Redesigning a minibinder for a bacterial acyl carrier protein

The starting design is a 73-residue minibinder that lays two helices against its target, a bacterial acyl carrier protein. All structures here are models, and every effect on binding is a computed estimate that no experiment has tested.

Target sequence: MPGIQETTEIEQTVRSILVTDLFVEVPEIGLDDGLRGIVGLDSLGFVELRVQCEDRFGVRISEKEFSPENFVSIRSISELVRRLQTGPAASGERDVTADRTPGGERSDAG

Starting design: QLSRKIKRRIRKKYWNEFRRKIEEKFGNPEDFYELVFKNGPEIKKDYKKFRKKVKKEEKKEEKKEKKKKKKKQ

In silico complex, binder last:
């Protein structure tokens, strides 16, 4: 099971947020370390983490997704981000402004 | 390139202010952790406004640090 510790760009970014922006002082944050318990992140840290993840990864984290279970560890957050980047919510963000303005072709065919 | 110490100080100051505002709005909860997840939409909205103030202050300090370095070269 050595691949469990494989850190992608997402996991590295989440760890970076914890260390540099939330000032977590744990010397090594494991992917499965509990953020509230072992890491010791305070409650406002979770709010900042939500916002930073939205900013850094270009995703929207809904109220349903902002939950203790999704934010328990670096791994759970990273899995959430992956789902949001590839799931239905990501397509909604892509369609917001540019595609609604017609190139004039599909509306006329109507 | 704001130092870690200065960034930490600015963010801690604003987080303390934000905590006070949340306490005024929602009362003084026994578990602030539960409060931030339960009241996600309202807290996120208010926090994003506060976060903009933090970023603005960080940029202001960054300009001050650049001026100090220029002056001391």
């Amino acid at each position: 099971m050595p691949g469990i510790q494989e850190t992608t760009e997402i996991e590295q970014t989440v760890r970076s947020i914890l260390v540099t922006d939330l000032f977590v002082e744990v010397p090594e944050i494991g992917l499965d370390d509990g953020l509230r318990g072992i890491v010791g992140l305070d409650s406002l840290g979770f709010v900042e983490l939500r916002v930073q993840c939205e900013d850094r990864f270009g995703v929207r984290i809904s109220e349903k997704e902002f939950s203790p279970e999704n934010f328990v560890s670096i791994r759970s957050i990273s899995e959430l981000v992956r789902r949001l980047q590839t799931g239905p919510a990501a397509s909604g963000e892509r369609d917001v402004t540019a595609d609604r303005t017609p190139g004039g072709e599909r509306s006329d065919a109507g | 390139q704001l130092s870690r110490k200065i960034k930490r100080r600015i963010r801690k100051k604003y987080w303390n202010e934000f905590r006070r505002k949340i306490e005024e709005k929602f009362g003084n909860p026994e578990d602030f952790y539960e409060l931030v997840f339960k009241n996600g939409p309202e807290i996120k909205k208010d926090y994003k406004k506060f976060r903009k103030k933090v970023k603005k202050e960080e940029k202001k300090e960054e300009k001050k640090e650049k001026k100090k370095k220029k002056k001391k070269q």

On the binder's first helix, R4, K7, R8 and R11 surround target F23, while W15 and F18 meet target L44. The second helix runs along target S43, F46, V47 and V51 and sets binder F37 against target F66 and P68. Residues belong to the binder unless marked as the target's, and each swap is made on the working design, the best one so far.

Q: K44 forms a salt bridge with target E54 but also lies against the like-charged target R50. What does K44L do?

A: It brings a predicted gain and enters the working design. Leucine still rests on target R50, so relief from charge repulsion probably outweighs the lost salt bridge.

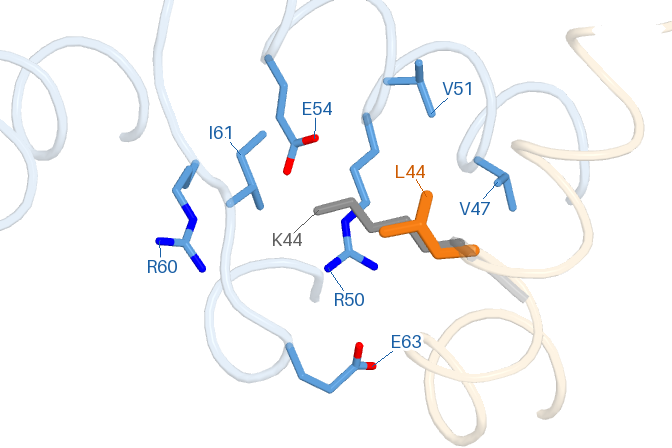
K44L near target R50 and E54, with the old side chain gray, the new one orange and target residues blue. Here and below, any dashes link polar atoms that lie close in one sampled model; a bond that most other predictions lack is treated as absent in the text.

Q: R11 touches target F23 and holds target D21 through a salt bridge and a hydrogen bond to its backbone. How does R11F fare?

A: The design ranks worse, and R11 stays. Phenylalanine keeps only the contact with target F23, which in this setting apparently cannot repay the lost polar bonds.

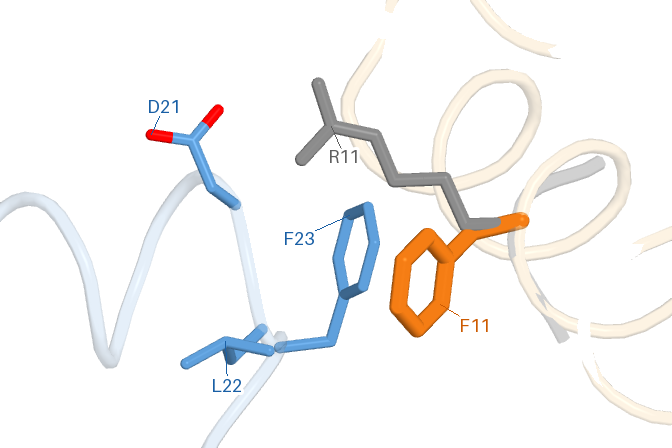
R11F beside target D21, L22 and F23, with the old binder laid onto the new pose.

Q: R11 bonds to target D21, and L44 meets target R50. Y33 touches target R36, D42, S43 and F46 and hydrogen-bonds to the backbone of target L41. What follows from R11K, Y33Q and L44I together?

A: The modelled interface deteriorates, so none is kept. Q33 hydrogen-bonds to target R36 and S43, and I44 adds target V47, but the bonds to target D21 and L41 disappear. Those losses may be the cost, though no single swap can be blamed.

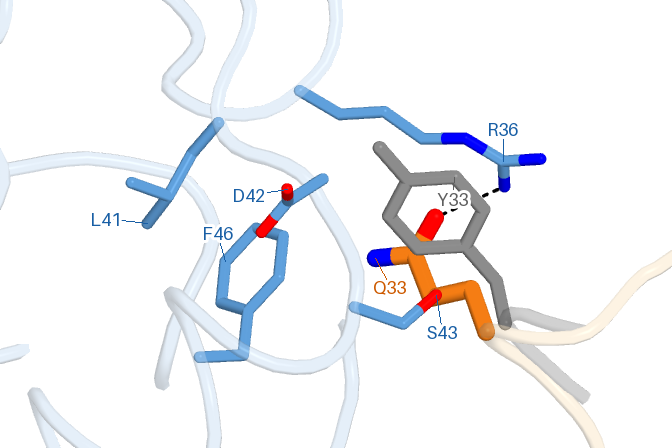
Y33Q among target R36, L41, S43 and F46.

Q: W15 contacts target L22, L44 and E48, and F32 contacts target S43 and L44. What if W15Q and F32M accompany R11F, which replaces the partner of target D21?

A: This design ranks better, and all three swaps carry forward. F11 now reaches target E48 as well as F23, Q15 only grazes target L44 and G45, and M32 stays on target S43. Removing the bulky tryptophan may let the ring at 11 settle differently, but the contributions cannot be separated.

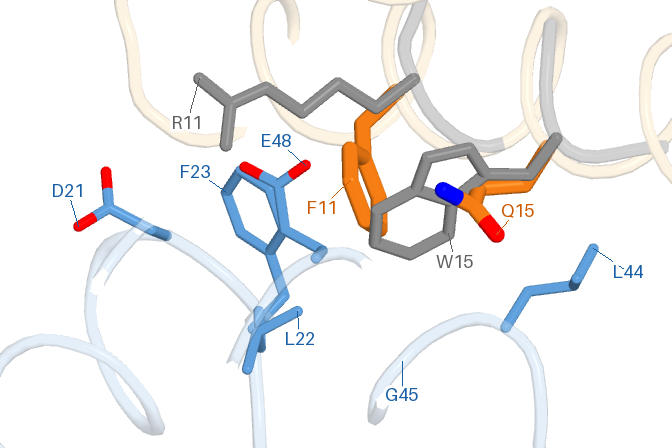
R11F and W15Q near target F23, L44 and E48.

Q: Y33 now lies against target R36, F46 and P68. Does removing its hydroxyl with Y33F matter?

A: The swap is predicted to be tolerated, without benefit, so Y33 remains. The ring keeps target R36 and F46 and trades target P68 for D42 and S43, suggesting that the hydroxyl is dispensable.

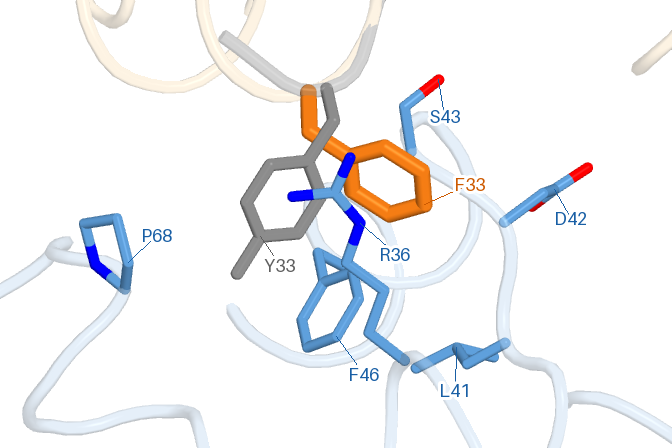
Y33F with target R36, D42, S43, F46 and P68.

Q: F11 sits against target F23 and E48. Does adding a hydroxyl with F11Y matter?

A: The ranking is about level, and F11 is retained. Tyrosine touches target L22 and F23, so the two rings seem to offer similar packing.

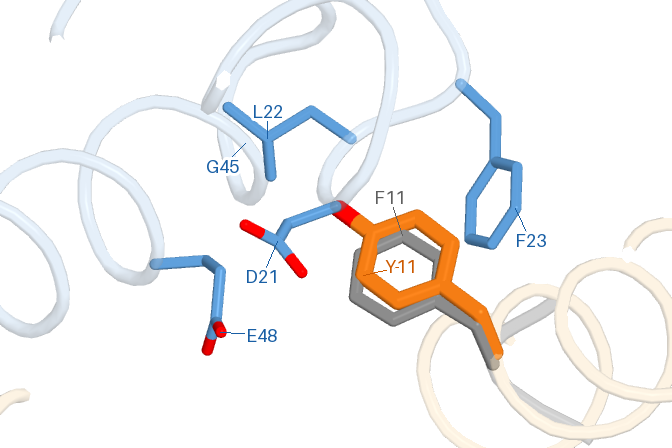
F11Y beside target L22, F23 and E48.

Q: P41, within the second helix, touches target E63. What comes of P41A?

A: The modelled interface improves, and A41 joins the working design. Alanine keeps that contact, while neighboring G40 gains a backbone hydrogen bond to target R50 and Y47 reaches target V51. Proline lacks a backbone NH and constrains helix geometry, so alanine plausibly lets this stretch fit more closely.

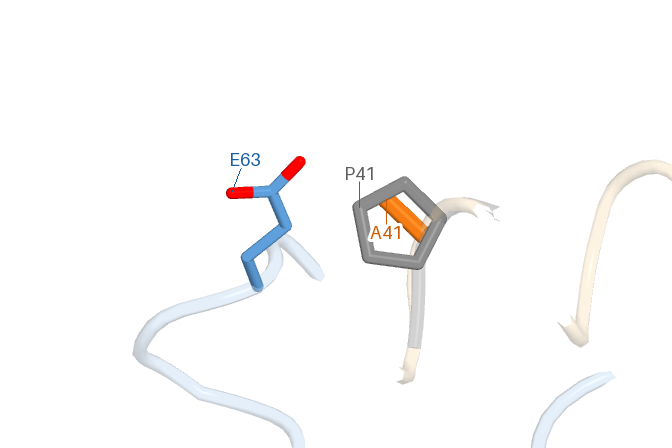
P41A next to target E63.

Q: K55, farther along that helix, has no lasting contact with the target. What is the effect of K55L?

A: The result is a large predicted loss, and lysine stays. Leucine finds no partner either, while G40 loses its bond to target R50, I43 leaves target V47, and Q15 replaces R19 on target L44. An indirect shift is possible, but the contacts do not explain so large a loss.

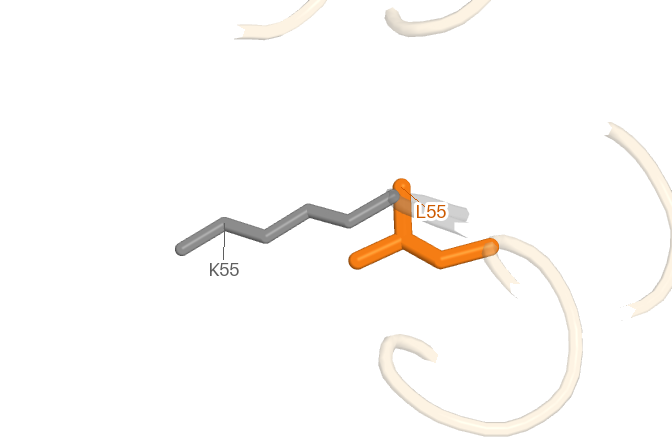
K55L, with no target residue near enough to draw.

Q: K7 touches target F23, V36 meets target S43, V47 and F66, and F37 nestles among target F46, F66, S67, P68 and F71. How do K7F, V36F and F37H fare together?

A: The design ranks far worse and is dropped. It cannot be placed reliably on the target, so its contacts are unknown. Crowding at 36 or a more polar ring in the hydrophobic patch at 37 could be responsible, but no swap is isolated.

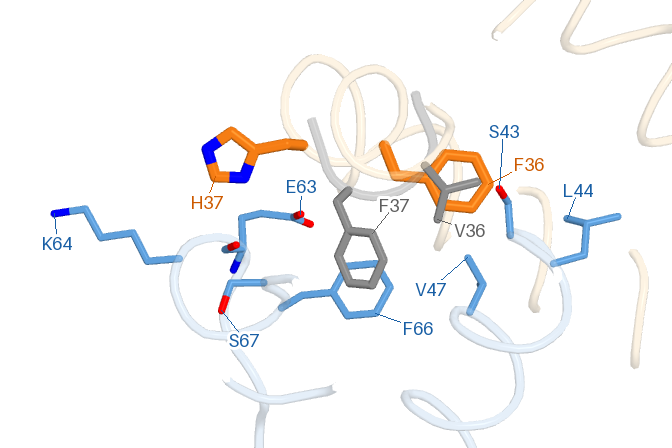
V36F and F37H near target S43, V47, F66 and S67.

Q: K7 leans on target F23, F11 touches target L22, F23 and E48, and K21 has no regular partner. What happens with K7R, F11Y and K21H?

A: The combination is predicted to be advantageous and becomes the working design. R7 adds a hydrogen bond to the backbone of target T20, Y11 keeps the same neighbors, and H21 stays off the target. Since F11Y alone made little difference earlier, the new bond is a plausible but unproven cause.

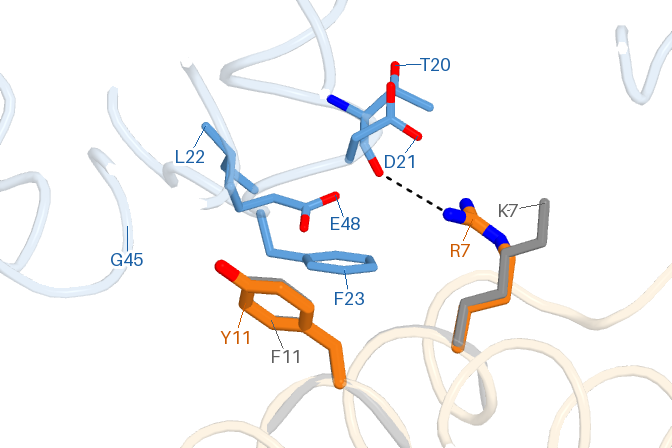
K7R and F11Y near target T20, L22 and F23, with the old binder laid onto the new pose.

Q: Y11 contacts target L22, F23 and E48, Y14 has no stable contact, and the backbone of G40 bonds to target R50. What do Y11F, Y14N and G40S produce?

A: They produce a predicted loss and are discarded. F11 packs as before and N14 remains unengaged, but S40 touches target F66 and gives up the bond to target R50. That may matter more than the salt bridges gained elsewhere, although the swaps are confounded.

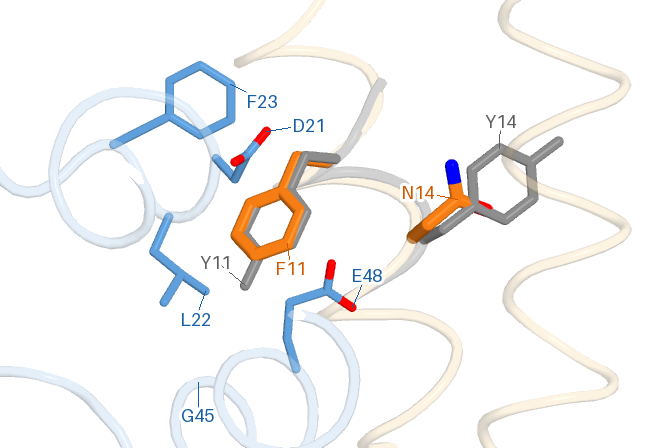
Y11F and Y14N with target L22, F23 and E48.

Q: E23, on the first helix, makes no consistent contact with the target. How does E23I rank?

A: It ranks about the same and is not adopted. Isoleucine also stays clear of the target, so its hydrophobic surface presumably goes unused.

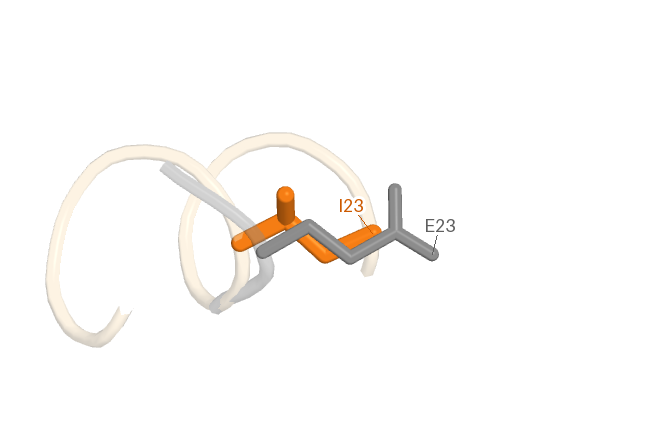
E23I, with no target residue within drawing range.

Q: F37 is surrounded by target F46, F66, S67, P68 and F71. What does F37W change?

A: The modelled interface holds level, and F37 stays. Tryptophan meets the same residues, suggesting that this patch accepts a larger aromatic ring without rewarding it.

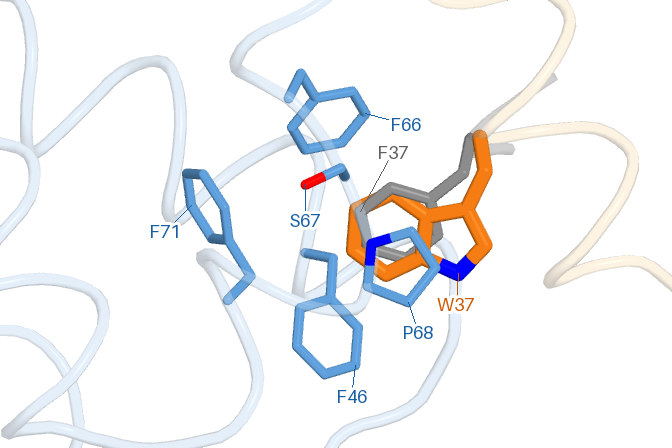
F37W among target F46, F66, S67, P68 and F71.

Q: Y11 lies against target L22, F23 and E48. What if Y11R restores the original arginine?

A: The swap is predicted to be damaging, so tyrosine remains. Arginine touches only target F23 and does not recover its bonds to target D21. Its earlier advantage over a ring probably depended on those bonds, and on neighbors that have since changed.

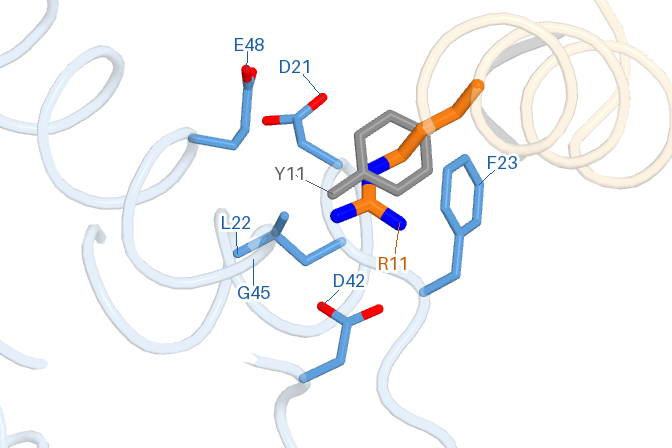
Y11R near target D21, L22, F23 and E48.

Q: Q15 brushes target L44, binder L44 rests on target R50, and K66 has no settled contact. How do Q15Y, L44D and K66Q turn out?

A: The design ranks worse and is set aside. Y15 touches target L44 and hydrogen-bonds to target D42, while Q66 remains free. D44 forms a salt bridge with target R50 but approaches the like-charged target E54. Either charge at binder position 44 thus seems to meet some repulsion, though the other swaps may contribute.

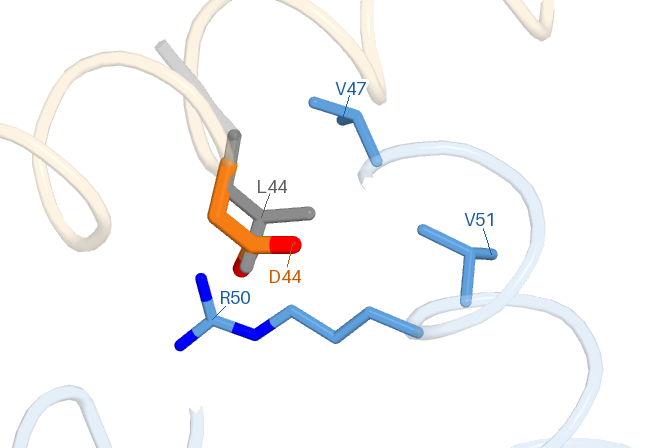
L44D beside target V47, R50 and V51.

Q: R4, R7 and R8 all flank target F23. The first two hydrogen-bond to the backbone of target V19 and T20, respectively, and R8 pairs with target E25. What results from R4L, R7F and R8F?

A: The modelled interface deteriorates sharply, and the arginines stay. Both new rings touch target F23, but L4 disengages, the polar bonds vanish, and Y11 loses target L22 and F23. Hydrophobic contact alone appears unable to hold this end in place.

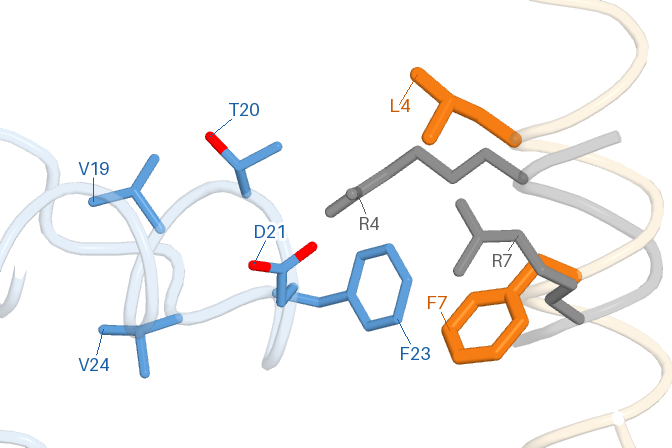
R4L and R7F near target V19, T20 and F23.

Q: E62, late in the second helix, has no persistent target contact. What does E62A do?

A: The prediction hardly moves, and E62 is kept. Alanine makes no contact either, which fits a position outside the interface.

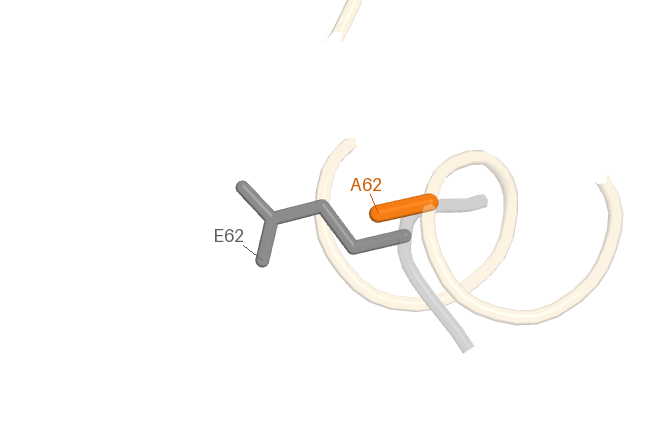
E62A, with no target residue close enough to show.

Q: I43 rests against target V47. What happens when I43V shortens it?

A: There is no clear predicted gain or loss, so I43 remains. Valine still reaches target V47, which seems sufficient, even though V36 loses target F66 and R51 loses its salt bridge with target D55.

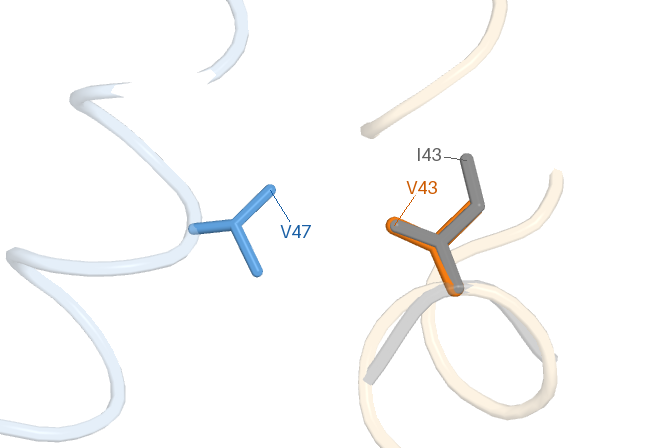
I43V against target V47.

The best design overall carries K7R, R11Y, W15Q, K21H, F32M, P41A and K44L. It ranks far better than the start, and its interface is predicted with confidence.

Final design: QLSRKIRRRIYKKYQNEFRRHIEEKFGNPEDMYELVFKNGAEILKDYKKFRKKVKKEEKKEEKKEKKKKKKKQ

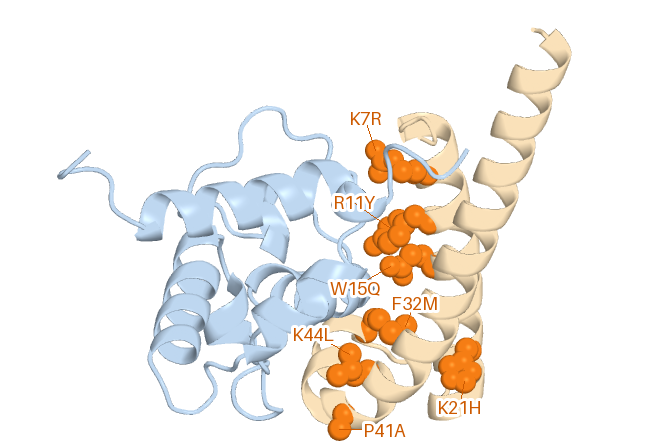
The final complex, with the target pale blue, the binder pale orange and side chains that differ from the start as orange spheres.

On the first helix, the predictions favor arginines at 4, 7 and 8, which pack around target F23 while bonding to the nearby backbone and to target E25. With Q15 and M32 present, position 11 suits tyrosine or phenylalanine. F18, R19 and M32 cover target L44, and D31 pairs with target R36.

On the second helix, they favor aromatic rings at 33 and 37 around target F46 and P68, aliphatic side chains at 36 and 43 on target V47, alanine over proline at 41, and neutral leucine at 44 beside target R50. The backbone of G40 holds that same arginine, while Y47 and R51 bond to target E48.

The predictions argue against a charge at 44, leucine at 55, and replacing the arginine cluster with hydrophobic residues. Bulk at 36, histidine at 37 and serine at 40 also deserve caution, though each appears only alongside other swaps.